The target is a bacterial nucleoid DNA-binding protein from Erysipelotrichaceae. Its site combines a largely hydrophobic helical surface, edged by charged side chains, with neighbouring strands and loops. The binder is a 94-residue minibinder. All structures and outcomes described here come from computation, and none has been measured in an assay.

Target sequence: MPKYVSRESLVQAMIHDLGLSGKDAQDAVTLVFNELTDCLADNGTADIAGFGKFVLFHRKERMGINPVTGERIVIEASEFPKFKPSATLKKRCNECRVEK

Starting binder sequence: SSMIDIAIDIAESKVDNAVKKLDPENAKIAKLNWGSLKPVLKRMVKKILKDSGGSDKLSEETIKKLKRAVTIAVAATFLLLLLVIMSKSSKNHG

Modelled complex:
Amino acid sequence: MPKYVSRESLVQAMIHDLGLSGKDAQDAVTLVFNELTDCLADNGTADIAGFGKFVLFHRKERMGINPVTGERIVIEASEFPKFKPSATLKKRCNECRVEK
Amino acid sequence: SSMIDIAIDIAESKVDNAVKKLDPENAKIAKLNWGSLKPVLKRMVKKILKDSGGSDKLSEETIKKLKRAVTIAVAATFLLLLLVIMSKSSKNHG
């Protein structure tokens, strides 16, 4: 994979592109992730323009089917963080593709 | 307080200046993300002022902390833009 993004790659990009010290770059990355985590833990919506939304989804209890046995199974209710890409992000991803 | 307003004005000026180097779409994204970070900077400044004991005088240490908070909030604004740019598929690979 020639393109890979991580916390460390974000820190390095901020040092390079914004001229930040290593400490300030790390603190900015930490601020963003802590705010995102705290938001989701507290009430569940973090909207990042041009990128997407992080939300808590309440998944209802539902029935599923084991595809091998045909047996019905109960999928229990839960709350999960989910990422919903923005239209802008989806458009950018498709603009660079020449085929699927 | 007026110090909160000053910090917000300085940060907004830094964002406005920095987006001049960006194409219009990315500049728009950055400015929208600044709107989301503005309340965060307000909270950071309030905490710094409270921790200084609510003094009418601003020490050199408090001023340094305020300047750093502005820098970090501006950086976080552009970090959010960087997530969009780095996720861009300018070179597609499956």

The binder's second helix lies against target L31, E35 and A49, while its third runs past target D24, D27, V32, M14, L10 and F51. Each step mutates the current lead, initially the starting binder, and is compared with it.

Step 1 is N33T/R68K/L80I. Binder N33 hydrogen-bonds to the backbone of target A49, R68 forms salt bridges with target D24 and D27 near the like-charged K23, and L80 rests against target V32 and I48. The combination is predicted to be very harmful and is dropped. No reliable bound arrangement emerges, so the damage cannot be traced to a particular contact.

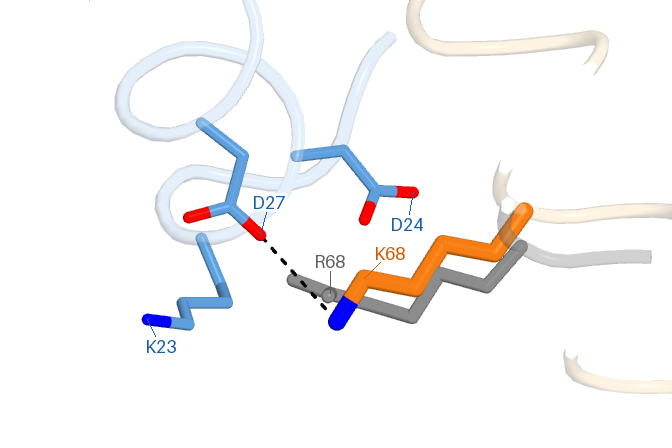
R68K beside target K23, D24 and D27, with the old side chain gray, the new one orange and target residues blue. Here and below, any dashes link polar atoms that lie close in one sampled model; only those that persist from model to model count as bonds in the text.

Step 2, R43Q, replaces the binder arginine that pairs with target E35. This is expected to hurt greatly, and R43 stays. The binder can no longer be placed with confidence. Glutamine is shorter and uncharged, which suggests that the salt bridge helps anchor the second helix.

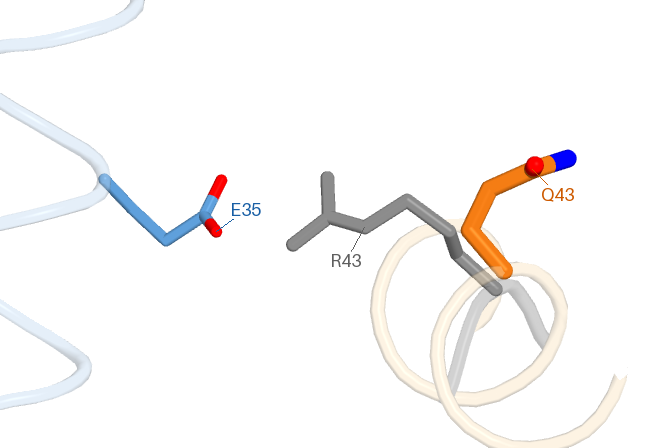
R43Q near target E35.

In step 3, A75Q/F78L/L79M alters third-helix residues that meet target L20, L18 and the L10/M14/V29/V32 cluster, respectively. The variant is predicted to bind worse and is set aside. Q75 and L78 keep their partners, but M79 loses target L10 and binder I72 loses target A28. Despite new contacts with target I48 and M14 elsewhere, methionine may fill the cluster less well than leucine.

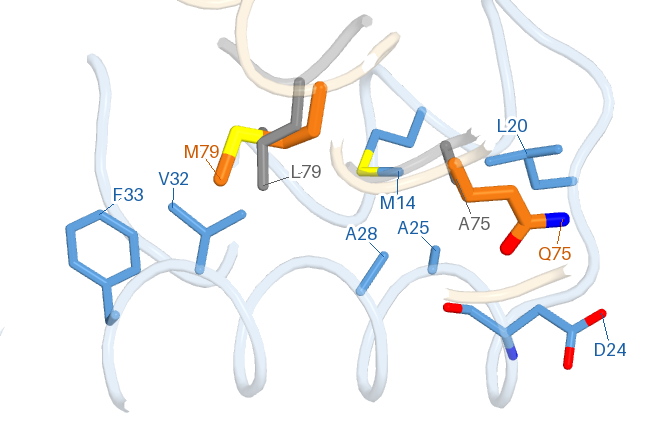
L79M and A75Q among target M14, L20, D24, A25, A28, V32 and F33.

Step 4 introduces A75L/L80Q/K88R, where the original residues touch target L20, the V32/I48 pair and R92, in that order. Much worse binding is predicted, and the lead is unchanged. The modelled complex is too uncertain to interpret, although a polar glutamine between hydrophobic partners and crowding at position 75 are both plausible costs.

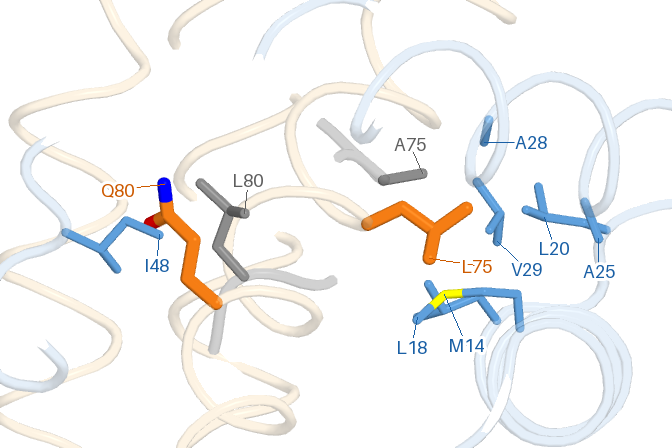
A75L and L80Q with target M14, L18, L20, A25, A28, V29 and I48.

Step 5 makes K91S, late in the third helix, where lysine has no lasting contact with the target. The mutation is predicted to be harmless, but with no gain it is not adopted. Serine likewise finds no partner, and binder K88 loses its contact with target R92 at no evident cost.

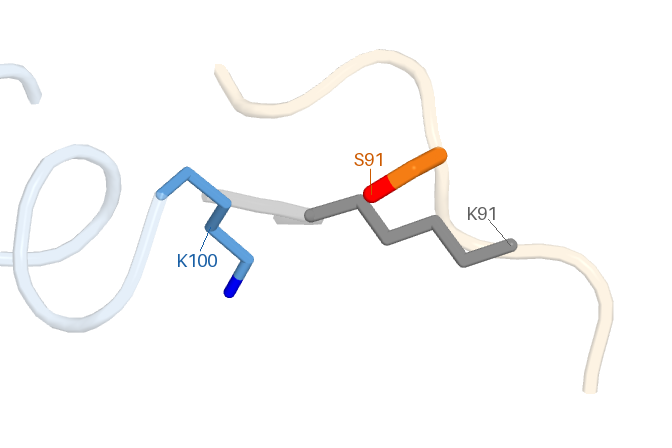
K91S near target K100, with the old binder superposed on the new pose.

Step 6 combines N26Q/L82A/N92E. Binder N26 hydrogen-bonds to target R92, L82 grazes target A13, M14 and D17, and N92 brushes target E99. The set is expected to hurt and is discarded. E92 gains a salt bridge to target K3, but Q26 and A82 disengage, while binder F78 and S89 lose target L18 and C96. One peripheral ion pair apparently cannot offset these losses.

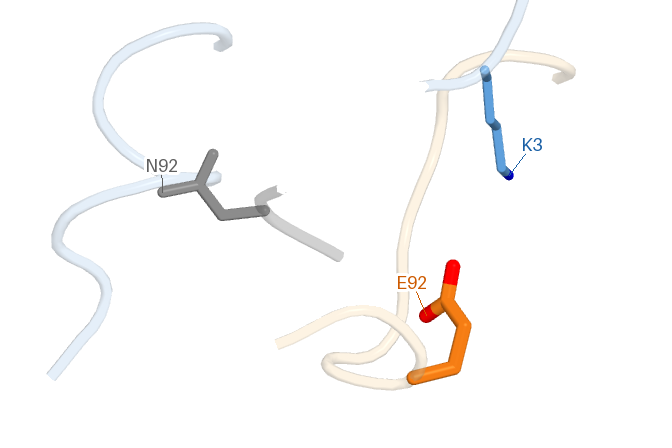
N92E near target K3, with the old binder superposed on the new pose.

Step 7, L32Y/L79T/V84M, changes the binder residues lying against target A49, the L10/M14/V29/V32 cluster and G50/F51, respectively. It is predicted to be harmful and is not kept. Y32 and M84 preserve their contacts, and M84 adds a backbone hydrogen bond with target R92. T79, however, reaches only target M14 and V32. Threonine is probably too small and polar here, though contacts with target K23, L20 and C96 also lapse elsewhere.

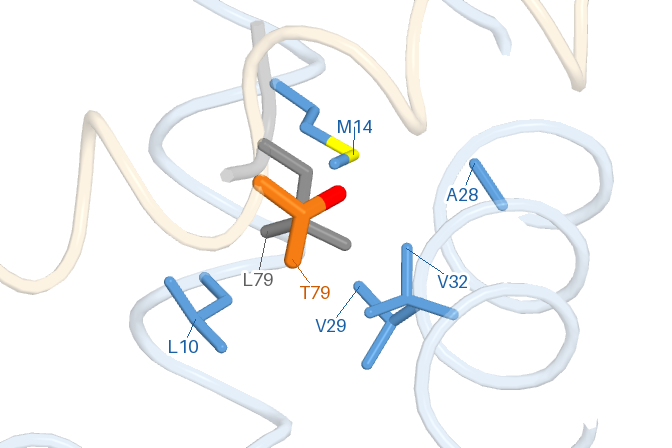
L79T among target L10, M14, A28, V29 and V32.

For step 8, the mutations are V40K/A76Y/S89L. Binder V40 sits against target L31 and E35, A76 lightly touches target A28, L31 and V32, and S89 meets target C96. The variant is predicted to bind far worse and is abandoned. No dependable pose is found. Tyrosine may not fit the space alanine occupies, and lysine may suit target L31 poorly, but neither is tested alone.

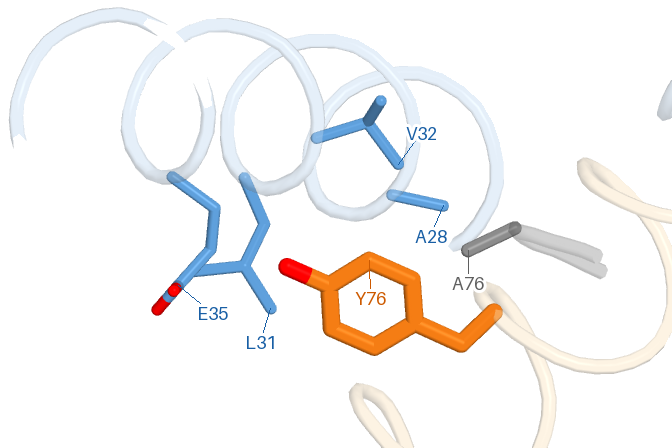
A76Y beside target A28, L31, V32 and E35.

Step 9, N33H, replaces the asparagine that hydrogen-bonds to the backbone of target A49. It is expected to help, and the variant becomes the current lead. Histidine keeps the bond and also lays its ring against A49, while binder K88 gains a backbone hydrogen bond with target R92. The added packing may explain the benefit, although some contacts with target G50, F51 and C96 fade.

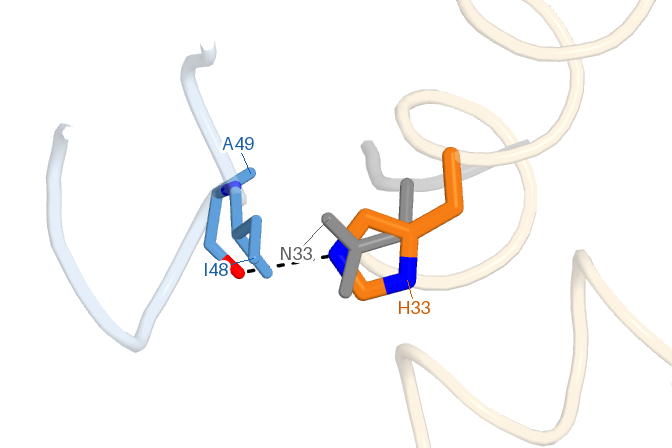
N33H beside target I48 and A49.

Step 10 applies L82R/K88R/N92H. Binder L82 only skims target A13, M14 and D17, K88 packs and hydrogen-bonds with target R92, and N92 is unengaged. The variant is predicted to bind better, and all three mutations are carried forward. R82 lies along target A13 and forms a salt bridge with D17, whereas R88 and H92 have no stable partners. Arginine suits a border between nonpolar and acidic surface, making it the likeliest contributor, though it is not isolated.

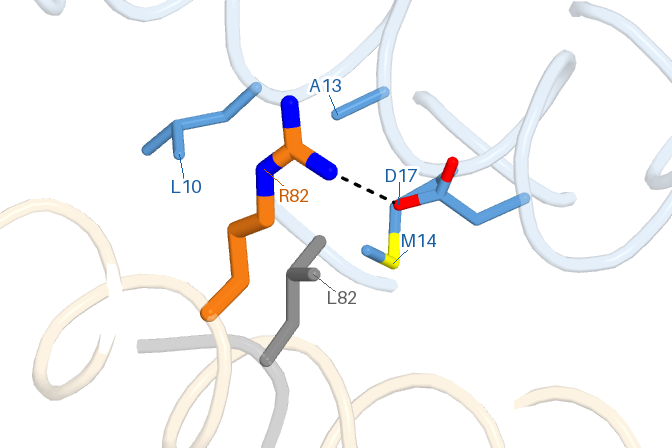
L82R with target L10, A13, M14 and D17.

In step 11, R68K/L80V/L83M alters the partner of target D24 and D27, the leucine against target V32 and I48, and the leucine against target F51. A large penalty is predicted, so the lead stands. K68 retains both salt bridges, but V80 loses target V32 and M83 trades target F51 for L10. This points to poorer hydrophobic packing as the more probable cause.

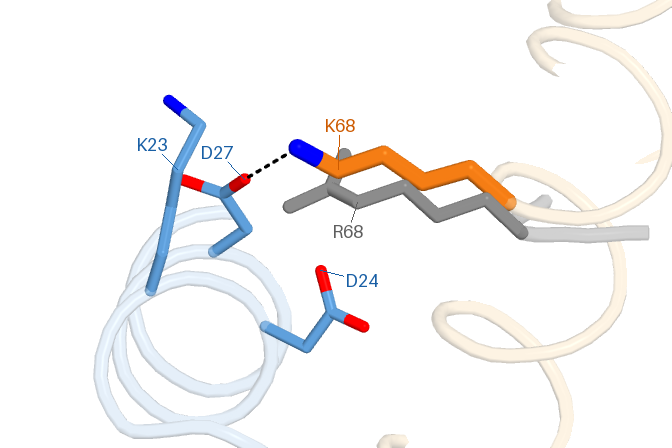
R68K with target K23, D24 and D27.

Step 12 is E12D/H33N/R88S. Binder E12 and R88 make no persistent target contacts, while H33 touches target I48 and A49 and bonds to the A49 backbone. The set is predicted to be harmless and is not taken up. D12 and S88 remain unengaged, and N33 keeps both the bond and contact with A49. Histidine's advantage in step 9 may therefore depend on context or be masked by the accompanying mutations.

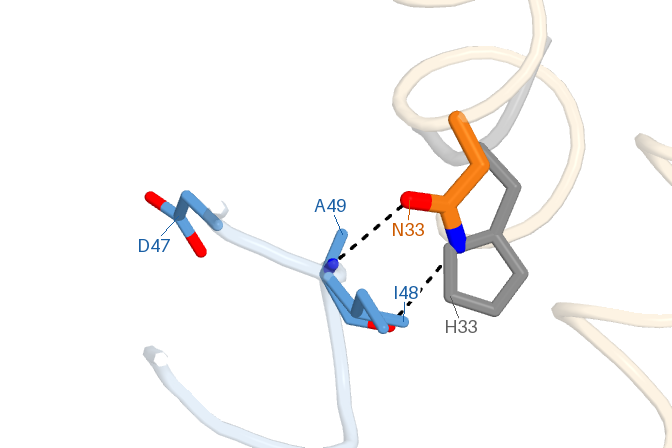
H33N beside target D47, I48 and A49.

Step 13 brings together L32I/M86I/K91S. Binder L32 rests on target A49, M86 marginally contacts target V5 and L10, and K91 has no regular partner. The combination is predicted to be helpful and gives the new current lead. I32 still meets A49, I86 just reaches V5, and S91 stays free. The contacts do not explain the gain.

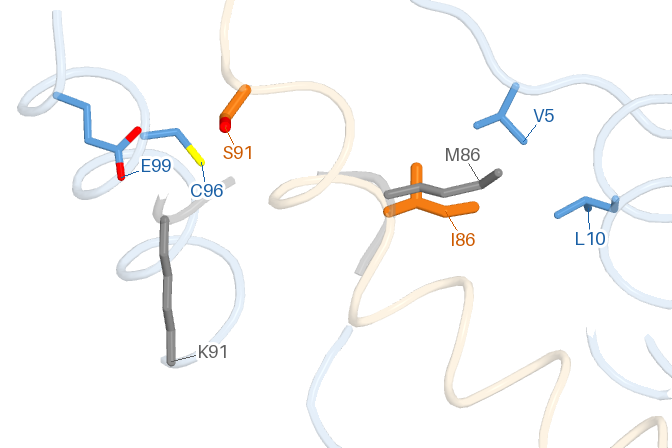
M86I and K91S with target V5, L10, C96 and E99.

Step 14, R68H, replaces the arginine that bridges target D24 and D27 close to K23. Binding is predicted to be about the same, and R68 is retained. Histidine hydrogen-bonds to and packs against both aspartates, and binder F78 regains target L18. These contacts, perhaps with less repulsion from K23, seem to compensate for the salt bridges.

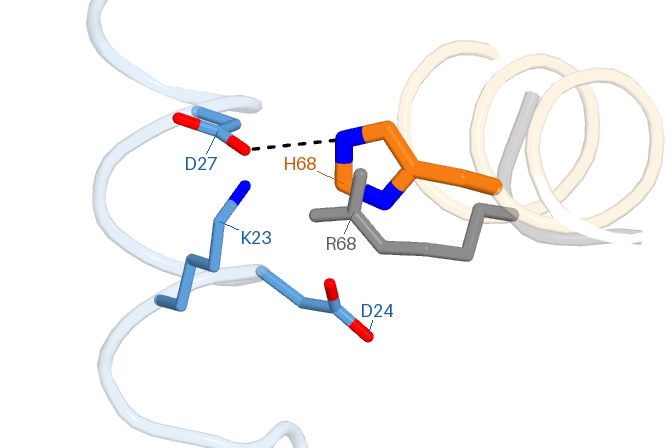
R68H with target K23, D24 and D27.

Step 15 makes T71N, at a binder threonine in faint contact with target L20 and D24. The mutation is expected to hurt and is rejected. Asparagine holds neither contact. Threonine's methyl group may suit L20 better, though such light contacts offer only a tentative explanation.

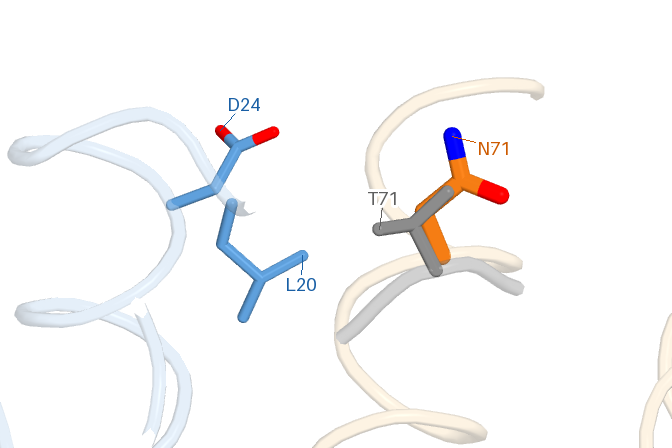
T71N near target L20 and D24.

Step 16 tests R43K/A76Y/F78M. Binder R43 pairs with target E35, A76 sits just within reach of target A28, L31 and V32, and F78 brushes target M14 and L18. The set is predicted to be severely harmful, leaving the lead in place. No credible complex results. As in step 8, tyrosine at 76 may be too bulky, and lysine may not reproduce arginine's hold on E35.

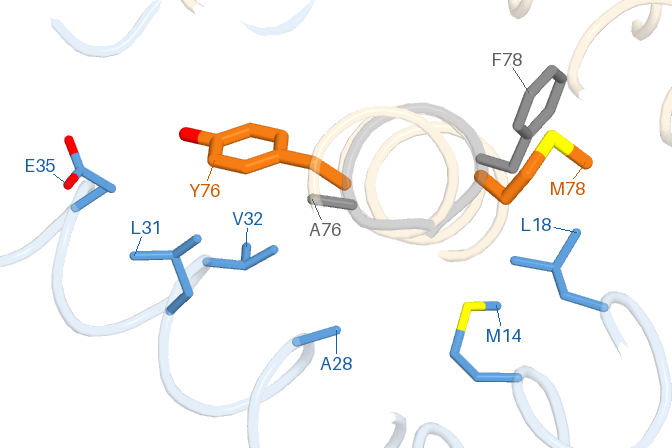
A76Y and F78M with target M14, L18, A28, L31, V32 and E35.

In step 17, I32W/V40G/L79V changes the residues facing target A49, L31/E35 and the L10/M14/V29/V32 cluster, respectively. The variant is predicted to bind much worse and is dropped. W32 keeps A49, but G40 loses both partners and binder M44 also leaves target L31. V79 exchanges target L10 for A28. Glycine removes packing and tends to destabilize helices, which may outweigh the new contacts made by binder F78 and R82.

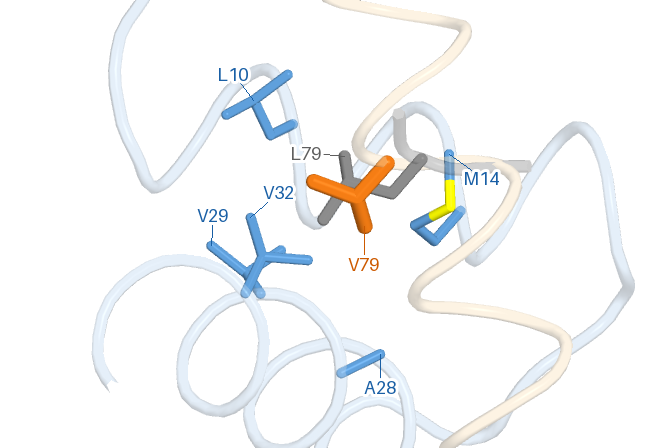
L79V among target L10, M14, A28, V29 and V32.

Step 18, L83R, replaces a leucine nestled against target L10 and F51. This is expected to hurt, and L83 is kept. The pose shifts, arginine finds no lasting partner, and binder V84 loses target G50 and F51. A charged side chain is probably incompatible with this hydrophobic patch.

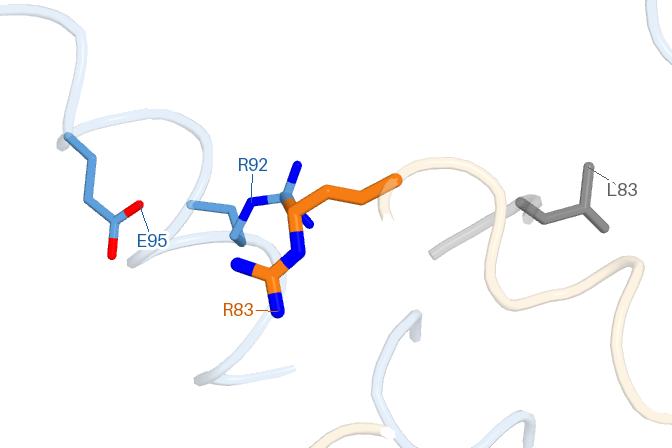
L83R with target R92 and E95, with the old binder superposed on the new pose.

The best design is the lead from step 13, carrying L32I/N33H/L82R/M86I/K88R/K91S/N92H. It is predicted to bind far better than the starting binder, with a confidently modelled interface.

Final binder sequence: SSMIDIAIDIAESKVDNAVKKLDPENAKIAKIHWGSLKPVLKRMVKKILKDSGGSDKLSEETIKKLKRAVTIAVAATFLLLRLVIISRSSSHHG

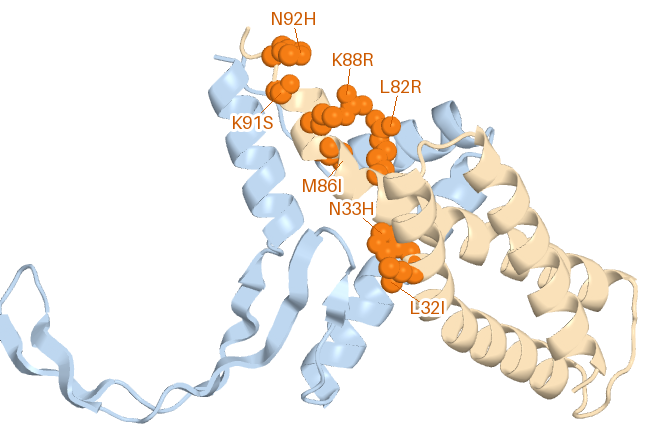
The final complex, with the target pale blue, the binder pale orange and side chains that differ from the start as orange spheres.

For this target, the predictions favor a closely fitted hydrophobic core: binder L79 in the L10/M14/V29/V32 cluster, L80 against target V32 and I48, and L83 against target L10 and F51. Binder V40, M44 and I72 cover target L31, while I32 and V84 flank the target's A49–F51 stretch. Every variant replacing one of the three core leucines fares worse, although only position 83 is tested alone.

Around that core, the predictions favor arginine at binder position 43 for target E35 and, less certainly, at 82 for target D17. Position 68 accepts arginine or histidine opposite target D24 and D27, position 33 suits a hydrogen-bonding side chain such as histidine at the target A49 backbone, and position 71 prefers threonine to asparagine. They argue against charge at 83 and glutamine at 43 and, on the evidence of combined mutations, against bulk at 76, glycine or lysine at 40, and smaller or polar residues at 79 and 80.